Mutating a nanobody against the flagellar secretion chaperone FliS

A helical surface rich in leucine, valine and isoleucine offers a binder plenty to pack against, but few polar groups to fix its orientation. The site considered here, on the flagellar secretion chaperone FliS from Actinomycetota, poses this problem: a binder must fit the nonpolar surface while supplying partners for any carboxylate or backbone group that it shields from water.

The target sequence is: MSSYAAPRAARDAYRDNAVLTASPAGLVVMLYDGIGRFLRQAAAAMEDGDRATASARMQRAEAIISELQVTLDHERGGEISGRLAEIYGFWRRHLDAARVEQDPTKLRHVISQAAELRGAFAAISG

The starting nanobody is: QVQLVESGGGLVQAGGSLRLSCAASGFDVSKYANWWYRQAPGKEREWVAAITPIGGLIWYADSVKGRFTISRDNAKNTVYLQMNSLKPEDTAVYYCNVAQLIKLLRFKNYWGQGTQVTVSA

Folding the sequences together gives this model.
Amino acid sequence: MSSYAAPRAARDAYRDNAVLTASPAGLVVMLYDGIGRFLRQAAAAMEDGDRATASARMQRAEAIISELQVTLDHERGGEISGRLAEIYGFWRRHLDAARVEQDPTKLRHVISQAAELRGAFAAISG
Amino acid sequence: QVQLVESGGGLVQAGGSLRLSCAASGFDVSKYANWWYRQAPGKEREWVAAITPIGGLIWYADSVKGRFTISRDNAKNTVYLQMNSLKPEDTAVYYCNVAQLIKLLRFKNYWGQGTQVTVSA
């Protein structure tokens, strides 16, 4: 349950965490990585029938999504901030559905999208 | 107009404490992540601490973990750095920083002018 074969990108990201917190783009990368970690833990807990752990991990991921949503500045962020707002709203609704249905595949869908966004911000982090 | 002003620096003996303040005006500090950095003479600027907009996540450089605490008072629109157990190697100009995501996945950074901290042996 706890052991995942680490993707190549994930191994590289872990190696750079201290440097990532030194920049705004790097901090966003760290937040996306946190969402992925907590939702993977929640998915594993759902598969084990441990609803309490799944709920606690999802709440941690939802708290991170709230941090990301607060950072959006529609006036200066333009079209990109609007697209991110739509994605984060979708994540909240998808997590709500996953919680009601106890459906770990919905969690993995959010994990995959967070990994894609992580890549975009990692490319602009110095 | 956006402005960050650091204060609270000074001369202190090793083992002592200081509390730095970063007062923000022209924007709501609670909507952005906040950083503290420091720069010693002749050295590159070093990241010290970060706090997320809601304050749910906080990080510290290894060199200050357990001694420094970042916090924020949203009512005063101010970020703080509490520095305890100060060492001579903590001597530096301390800067606060805020960044906003703007077009094309770029960040606009705002910096204060810095406040000097000097720790004598």
């Amino acid at each position: 349950m706890s052991s995942y074969a680490a993707p190549r990108a994930a191994r590289d990201a872990y190696r750079d965490n201290a440097v990532l917190t030194a920049s705004p783009a790097g901090l966003v990368v760290m937040l996306y990585d946190g969402i992925g970690r907590f939702l993977r833990q929640a998915a594993a807990a759902m598969e084990d029938g441990d609803r309490a752990t799944a709920s606690a991990r999802m709440q941690r991921a939802e708290a991170i999504i709230s941090e990301l949503q607060v950072t959006l500045d529609h006036e200066r962020g333009g079209e990109i901030s609007g697209r991110l707002a739509e994605i984060y709203g979708f994540w909240r609704r998808h997590l709500d559905a996953a919680r009601v249905e106890q459906d770990p595949t919905k969690l993995r869908h959010v994990i995959s999208q967070a990994a894609e966004l992580r890549g975009a911000f990692a490319a602009i982090s110095g | 107009q956006v402005q960050l002003v650091e204060s609270g620096g000074g001369l202190v003996q090793a083992g002592g404490s200081l509390r730095l303040s970063c007062a923000a005006s022209g924007f709501d500090v609670s909507k952005y992540a906040n950083w503290w950095y420091r720069q010693a003479p002749g050295k590159e600027r070093e990241w010290v601490a970060a706090i997320t907009p809601i304050g749910g996540l906080i990080w510290y450089a290894d060199s200050v973990k357990g001694r420094f605490t970042i916090s924020r008072d949203n009512a005063k629109n101010t970020v703080y750095l509490q520095m305890n157990s100060l060492k001579p190697e903590d001597t530096a100009v301390y800067y606060c920083n805020v960044a906003q995501l703007i077009k094309l996945l770029r960040f606009k950074n705002y910096w204060g002018q810095g406040t000097q901290v000097t720790v004598s042996a």

Every structure and outcome here is a computed prediction, untested at the bench. Numbering runs sequentially along each chain and follows no antibody scheme.

At the start, the nanobody's W35, Y37, W47 and W59 cover the FliS stretch from T21 to L31. CDR2 hydrogen bonds to FliS E67, while CDR3 lays L105 and F107 against FliS F121 and its surroundings. Each mutant is built on the best design so far, called the template, and compared with it. Mutated residues always belong to the nanobody, and the residues they touch belong to FliS.

The first mutant combines I54->L in CDR2 with I102->V in CDR3. I54 rests against FliS S66, E67 and V70, with a backbone hydrogen bond to E67, while I102 only grazes R76 and G77. The pair is predicted to boost binding. L54 keeps the same contacts and V102 makes no lasting ones; elsewhere, L57 gains FliS I64 and P53 loses T71. CDR2 may settle differently, but the contacts give no clear explanation. Both mutations enter the template.

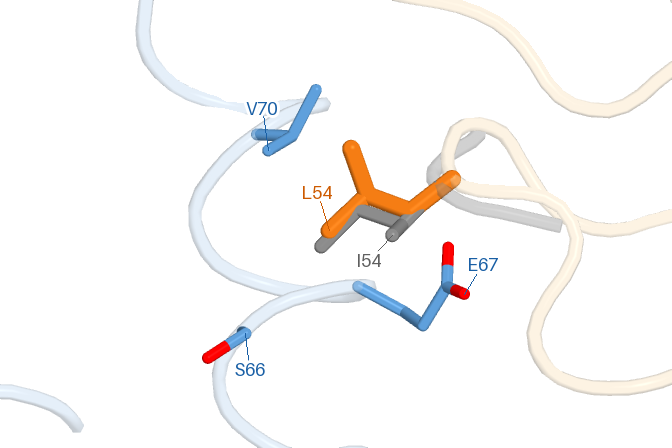
I54->L beside FliS S66, E67 and V70, with the old side chain in gray, the new one in orange and target residues in blue. Only one of the repeated predictions is pictured each time, with dashes for its possible hydrogen bonds; a bond that most other predictions lack is treated as absent in the text.

Next come G55->R and L104->R. The backbone of G55 hydrogen bonds to FliS E67, and L104 brushes I80. Predicted binding is greatly diminished, and the mutant has no reliable pose. Arginine may crowd the CDR2 turn, bring charge too near a nonpolar surface at 104, or both.

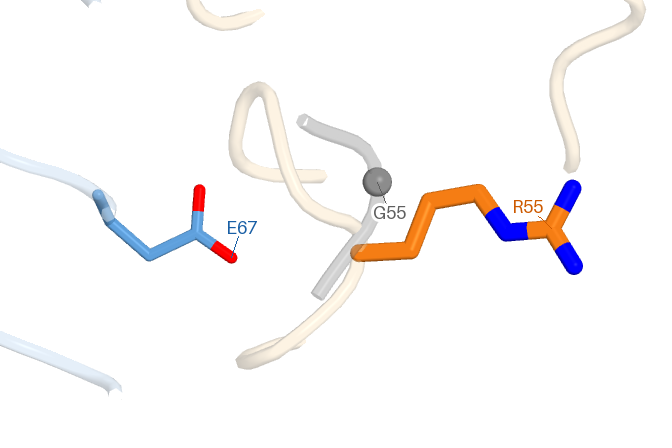
G55->R beside FliS E67.

L101->Y and L105->R both alter CDR3. L101 lightly touches FliS L72, S81 and L84, whereas L105 sits against I80, A120, F121 and I124. This mutant is predicted to be strongly deleterious. Y101 reaches F121 and forms a backbone hydrogen bond with T71, but R105 merely skims I124. The loss of leucine's nonpolar packing plausibly outweighs the new contacts.

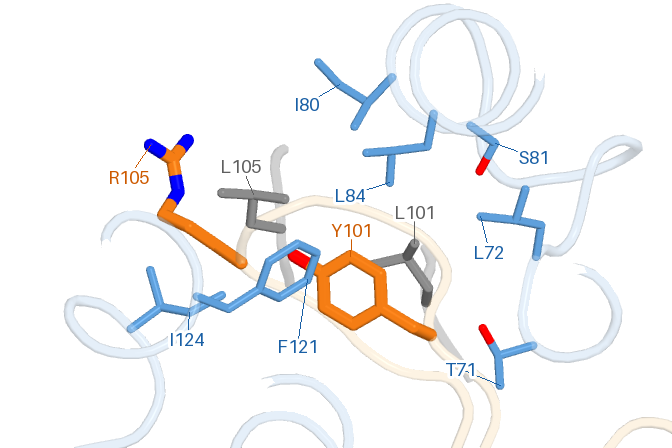
L101->Y and L105->R among FliS T71, L72, I80, L84, F121 and I124.

Another mutant carries Y32->N, L105->P and F107->L. The nanobody's Y32, in CDR1, has no stable contact; L105 covers the patch around FliS F121, and F107 meets P24, A25, F121 and I124. Together they are predicted to diminish binding sharply. No dependable pose emerges, perhaps because proline restricts the loop's backbone just as the neighboring aromatic ring is removed.

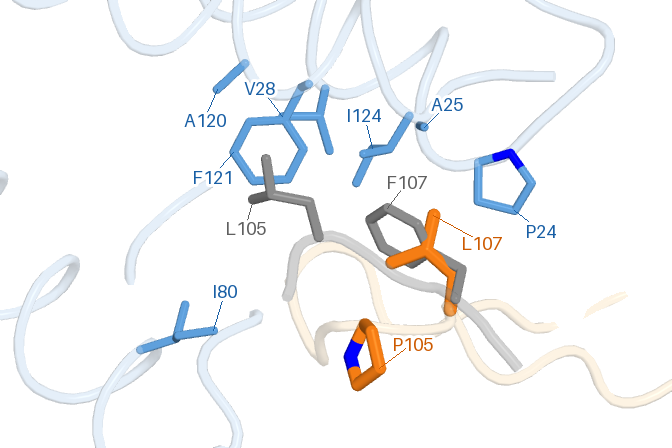
F107->L and L105->P near FliS P24, A25, I80, F121 and I124.

A50->M and L57->S in CDR2 are tried with F107->I. A50 barely reaches FliS T21 and L27, L57 lies against L31 and I64, and F107 spans P24 and F121. The predicted effect is highly deleterious, with no convincing placement on FliS. Serine gives up nonpolar surface, isoleucine lacks a flat ring and methionine needs more room, so any of the three could be responsible.

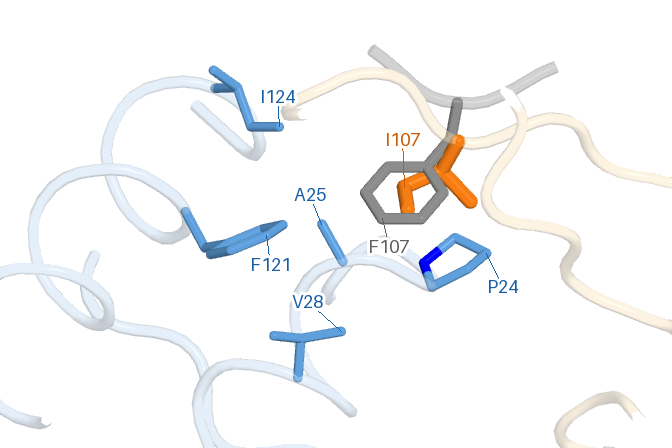
F107->I near FliS P24, A25, V28, F121 and I124.

Q100->R and L104->I change two lightly engaged CDR3 residues: Q100 has no persistent contact in this template, and L104 just reaches FliS I80. The combination is predicted to diminish binding. Yet R100 hydrogen bonds to the backbone of T71 and L72, and I104 packs against I80, L84 and F121. These gains do not explain the outcome, a reminder that added contacts need not improve a design.

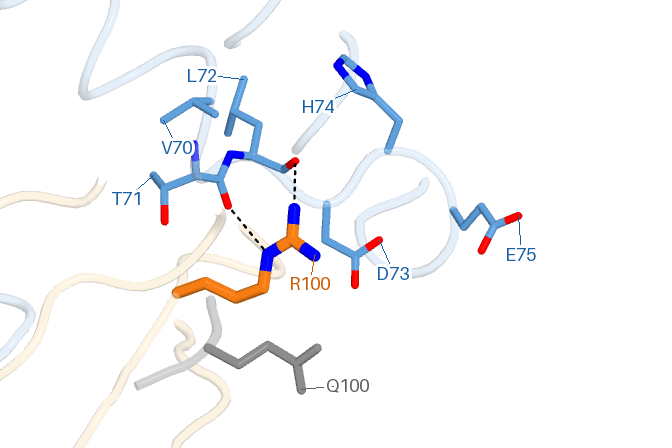
Q100->R alongside the FliS stretch from V70 to E75.

In L101->W with K103->V, the leucine being replaced only skirts FliS L72, S81 and L84, and the lysine has no regular partner. This pairing is predicted to be deleterious. W101 contacts V28, L68 and T71, and V103 meets G77, but L105 lets go of FliS A120 and F107 of F121. Accommodating the large indole may pull the rest of CDR3 out of position.

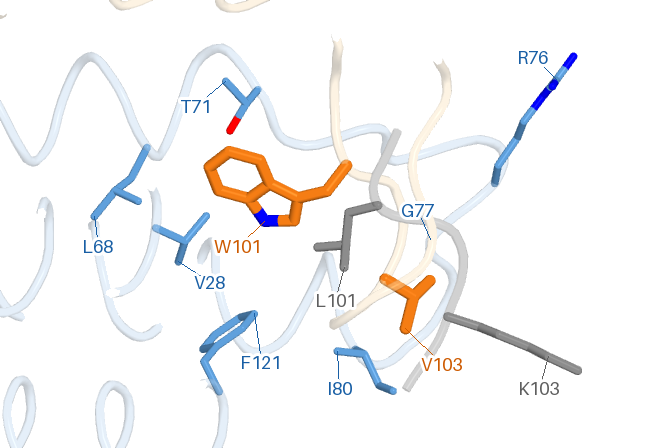
L101->W and K103->V with FliS V28, L68, T71, G77 and F121.

A50->G and L105->T each shorten a side chain. A50 has glancing contact with FliS T21 and L27, while L105 lies on I80, A120, F121 and I124. Binding is predicted to diminish steeply, and the pose becomes uncertain. Threonine is probably too small and polar for that patch, and glycine may loosen the strand leading into CDR2.

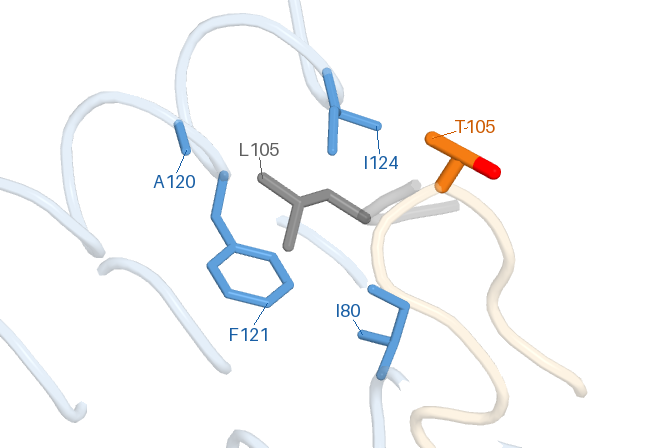
L105->T facing FliS I80, A120, F121 and I124.

The next mutant joins K31->Y, L101->V and L105->I. K31, in CDR1, leans on FliS V70; L101 is loosely placed near L72, and L105 occupies the F121 patch. The set is predicted to be neutral, so the template stays. Y31 touches V70 and H74, V101 forms backbone hydrogen bonds with T71 and D73, and I105 retains A120, F121 and I124. In this combination, similar aliphatic side chains seem able to stand in for the leucines.

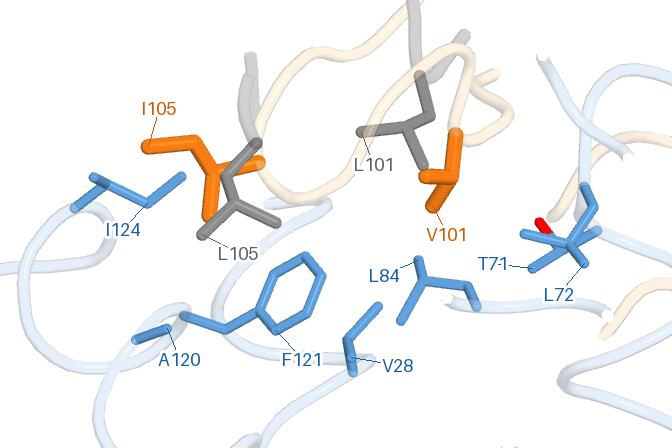
L101->V and L105->I among FliS T71, L72, A120, F121 and I124.

Y32->R is paired with T52->N. The nanobody's Y32 makes no sustained contact, but T52 both touches and hydrogen bonds to FliS E67. These mutations are predicted to be severely deleterious and leave no trustworthy pose. Asparagine may fail to reproduce the geometry of threonine's hydroxyl, or the tyrosine may be needed to support the nanobody's own loops.

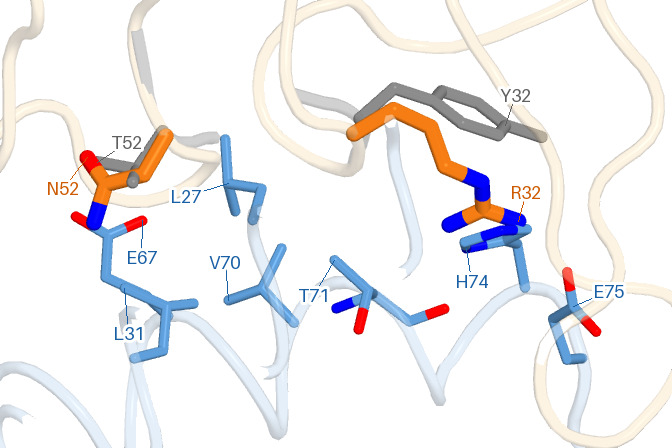
T52->N and Y32->R laid onto the template's pose, near FliS L27, L31, E67, V70 and H74.

A33->E and K103->W replace a CDR1 alanine that rests on FliS L27 and a lysine with no settled contact. The mutant is predicted to diminish binding greatly. E33 touches P24 and L27, and W103 finds G77 and G78, but the nanobody's W35 loses its hydrogen bond to T21 and its packing on P24, and W59 also leaves T21. A carboxylate in this nonpolar spot likely disturbs the tryptophans, although W103 may contribute.

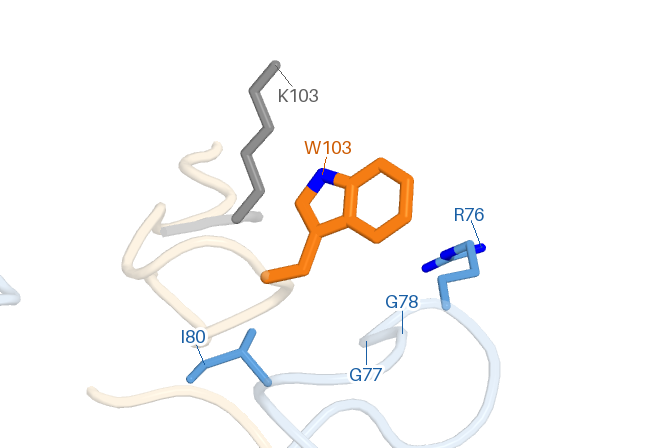
K103->W beside FliS R76, G77, G78 and I80.

P53->T, G55->R and F107->T involve two parts of the site. P53 contacts FliS V70 and G55 bonds to E67, while F107 lies across P24, A25, F121 and I124. The prediction is strongly deleterious, with no well-defined complex. G55->R has now appeared in two such mutants, which suggests that the turn prefers glycine, though neither isolates it.

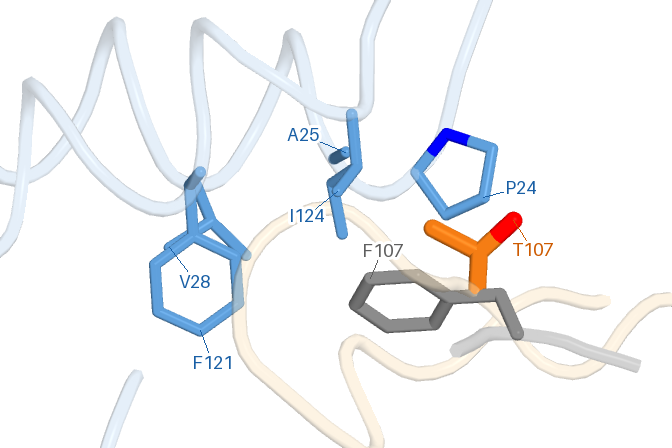
F107->T laid onto the template's pose, with FliS P24, A25, V28, F121 and I124.

P53->E comes with K103->E and L104->G. The proline sits on FliS V70, K103 has no fixed partner, and L104 grazes I80. Modelled binding diminishes drastically, and the nanobody cannot be placed with confidence. Removing proline and adding glycine could make both loops more flexible, while E53 might be repelled by FliS E67.

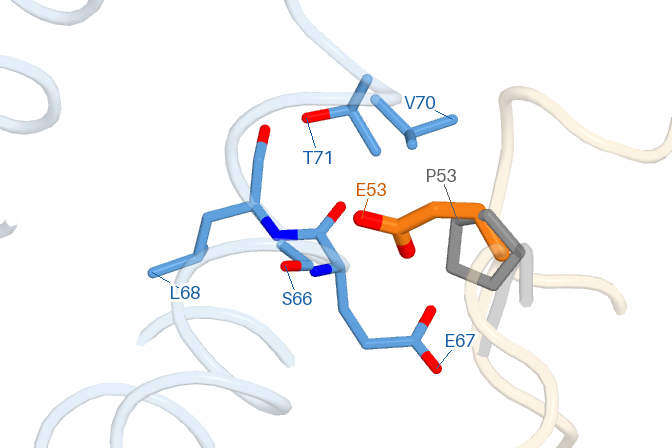
P53->E laid onto the template's pose, along FliS S66 to L72.

K31->M, L57->I and L105->I alter the residues that meet FliS V70, the L31 and I64 pair, and the F121 patch, respectively. They are predicted to be very deleterious, and no credible pose results. L105->I was tolerated in the neutral mutant, so suspicion falls on the other two or on the combination. Isoleucine branches close to the backbone and may fit position 57 poorly.

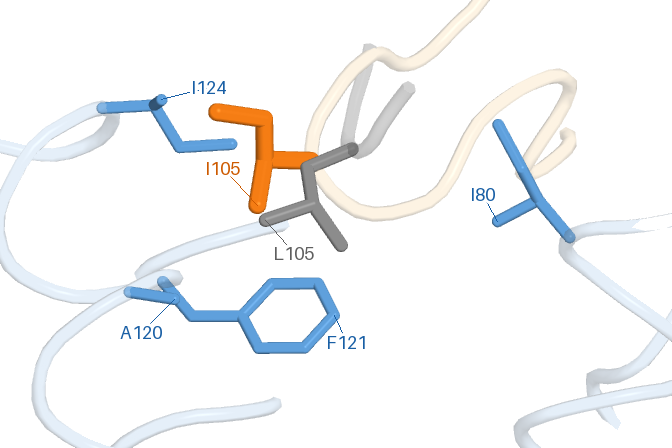
L105->I against FliS I80, A120, F121 and I124.

L57->F is combined with Q100->R and V102->F. L57 packs against FliS L31 and I64, while neither Q100 nor V102 holds a steady contact. This mutant is predicted to be beneficial. The pose shifts, and F102 settles among V28, L68, T71, L72, L84, Y88 and F121. F57 meets R60, A63, I64 and E67, and R100 forms a salt bridge with D73 and a hydrogen bond to the L72 backbone. Meanwhile, L105 leaves FliS A120 and F121. Filling a hydrophobic pocket from a previously idle position is a likely source of the gain, but the three effects cannot be separated. All three join the template, including Q100->R, which was earlier part of a deleterious pair.

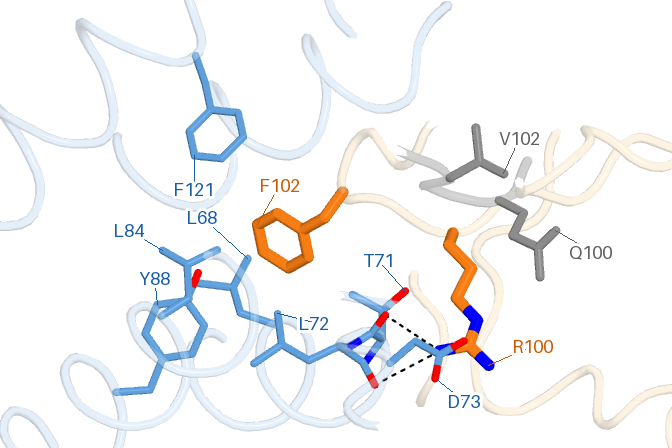
V102->F and Q100->R, with the old binder laid onto the new pose, among FliS L68, T71, L72, D73, L84, Y88 and F121.

On this template come V29->I, L104->F and K108->S. Neither V29 nor K108 engages FliS consistently, and L104 now only brushes G77. The trio is predicted to boost binding and is carried forward. F104 packs against I80, S81 and L84, while I29 and S108 remain without steady contacts. Nearby, L105 gains FliS L72, R100 loses its bond to that residue's backbone, and F102 loses Y88. The broader ring at 104 plausibly extends the nonpolar interface, though the other mutations could act indirectly.

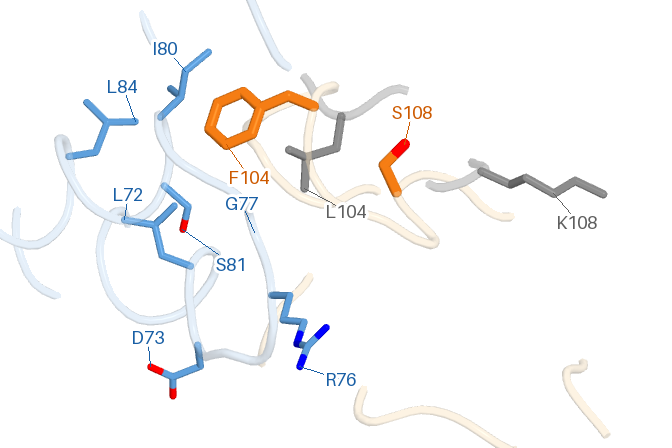
L104->F and K108->S with FliS L72, G77, I80, S81 and L84.

T52->G and L54->V return to CDR2. T52 touches FliS L31 and hydrogen bonds to E67, and L54 covers S66, E67 and V70. The pair is predicted to diminish binding substantially. G52 hardly touches E67, and V54 keeps its backbone bond but loses S66. The pose shifts, taking L101 out of its packing with FliS L27 and T71, and F102 away from V28. The threonine hydroxyl probably helps to align the wider interface.

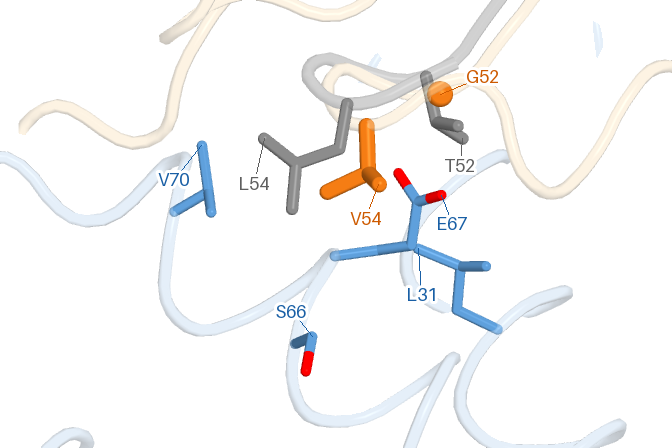
L54->V and T52->G beside FliS L31, S66, E67 and V70.

A50->K, P53->K and A99->I enlarge three compact residues. A50 and A99 make faint contact with FliS T21 and P24, respectively, and P53 rests on V70. The changes are predicted to be heavily deleterious, leaving the pose unresolved. The alanines may occupy spaces too tight for larger side chains, and proline may be needed to shape CDR2.

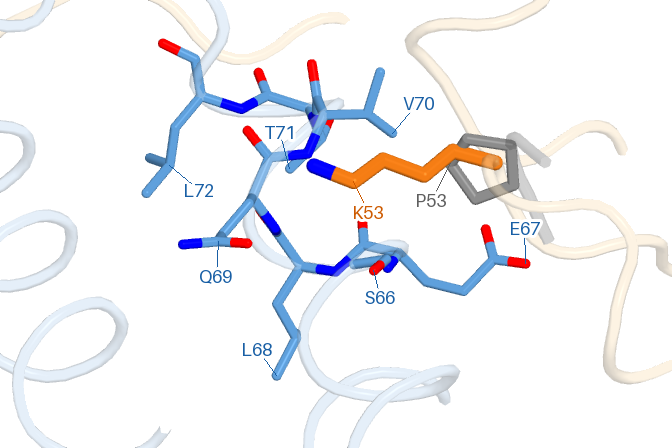
P53->K laid onto the template's pose, next to FliS S66, E67, V70 and T71.

The best design overall carries V29->I, I54->L, L57->F, Q100->R, I102->F (by way of valine), L104->F and K108->S. Together these are predicted to boost binding greatly over the start.

Its sequence is: QVQLVESGGGLVQAGGSLRLSCAASGFDISKYANWWYRQAPGKEREWVAAITPLGGFIWYADSVKGRFTISRDNAKNTVYLQMNSLKPEDTAVYYCNVARLFKFLRFSNYWGQGTQVTVSA

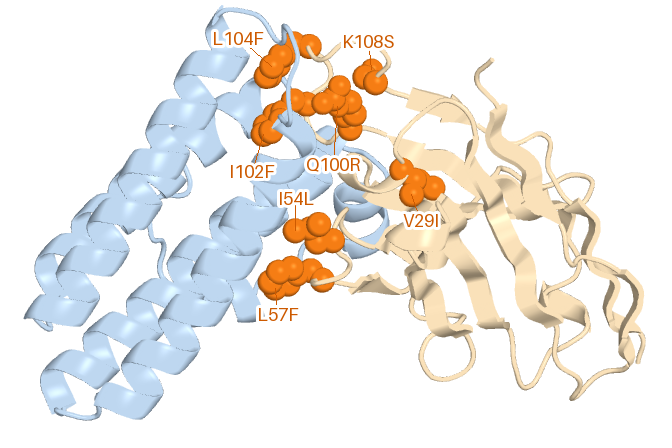
The whole final complex, with FliS in pale blue, the nanobody in pale orange and side chains that differ from the start as orange spheres.

Against this site, the predictions favor aromatic packing held in register by hydrogen bonds. In CDR3, they favor phenylalanine at 102 for the pocket lined by FliS V28, L68, L72, L84 and F121, and another at 104 over I80, S81 and L84. In CDR2, phenylalanine at 57 covers FliS L31, F38, A63 and I64. Each arrived with other mutations, so its individual value is inferred. Medium aliphatic side chains suit the nanobody's positions 54, 101 and 105.

For polar contacts, the favored design surrounds FliS E67 with the T52 hydroxyl and the backbone of L54, G55 and G56, with P53 kept in the turn. The backbones of the nanobody's K31 and L101 bond to FliS T71, and R100 ends up bonded to the backbone of T71 and D73 and paired with E75. The nanobody's W35, Y37, W47 and W59 continue to hold the region around FliS T21, although no mutant tests them.

The predictions disfavor mutants that put charge beside nonpolar surface, as at 33, 104 or 105, or that replace T52, P53, G55 or the small A50. Mutants with large rings at 101 also fare poorly, as do those that give up F107 in the earlier pose. What they favor is adding nonpolar bulk where FliS has room for it, while preserving the hydrogen bonds to its E67 and T21.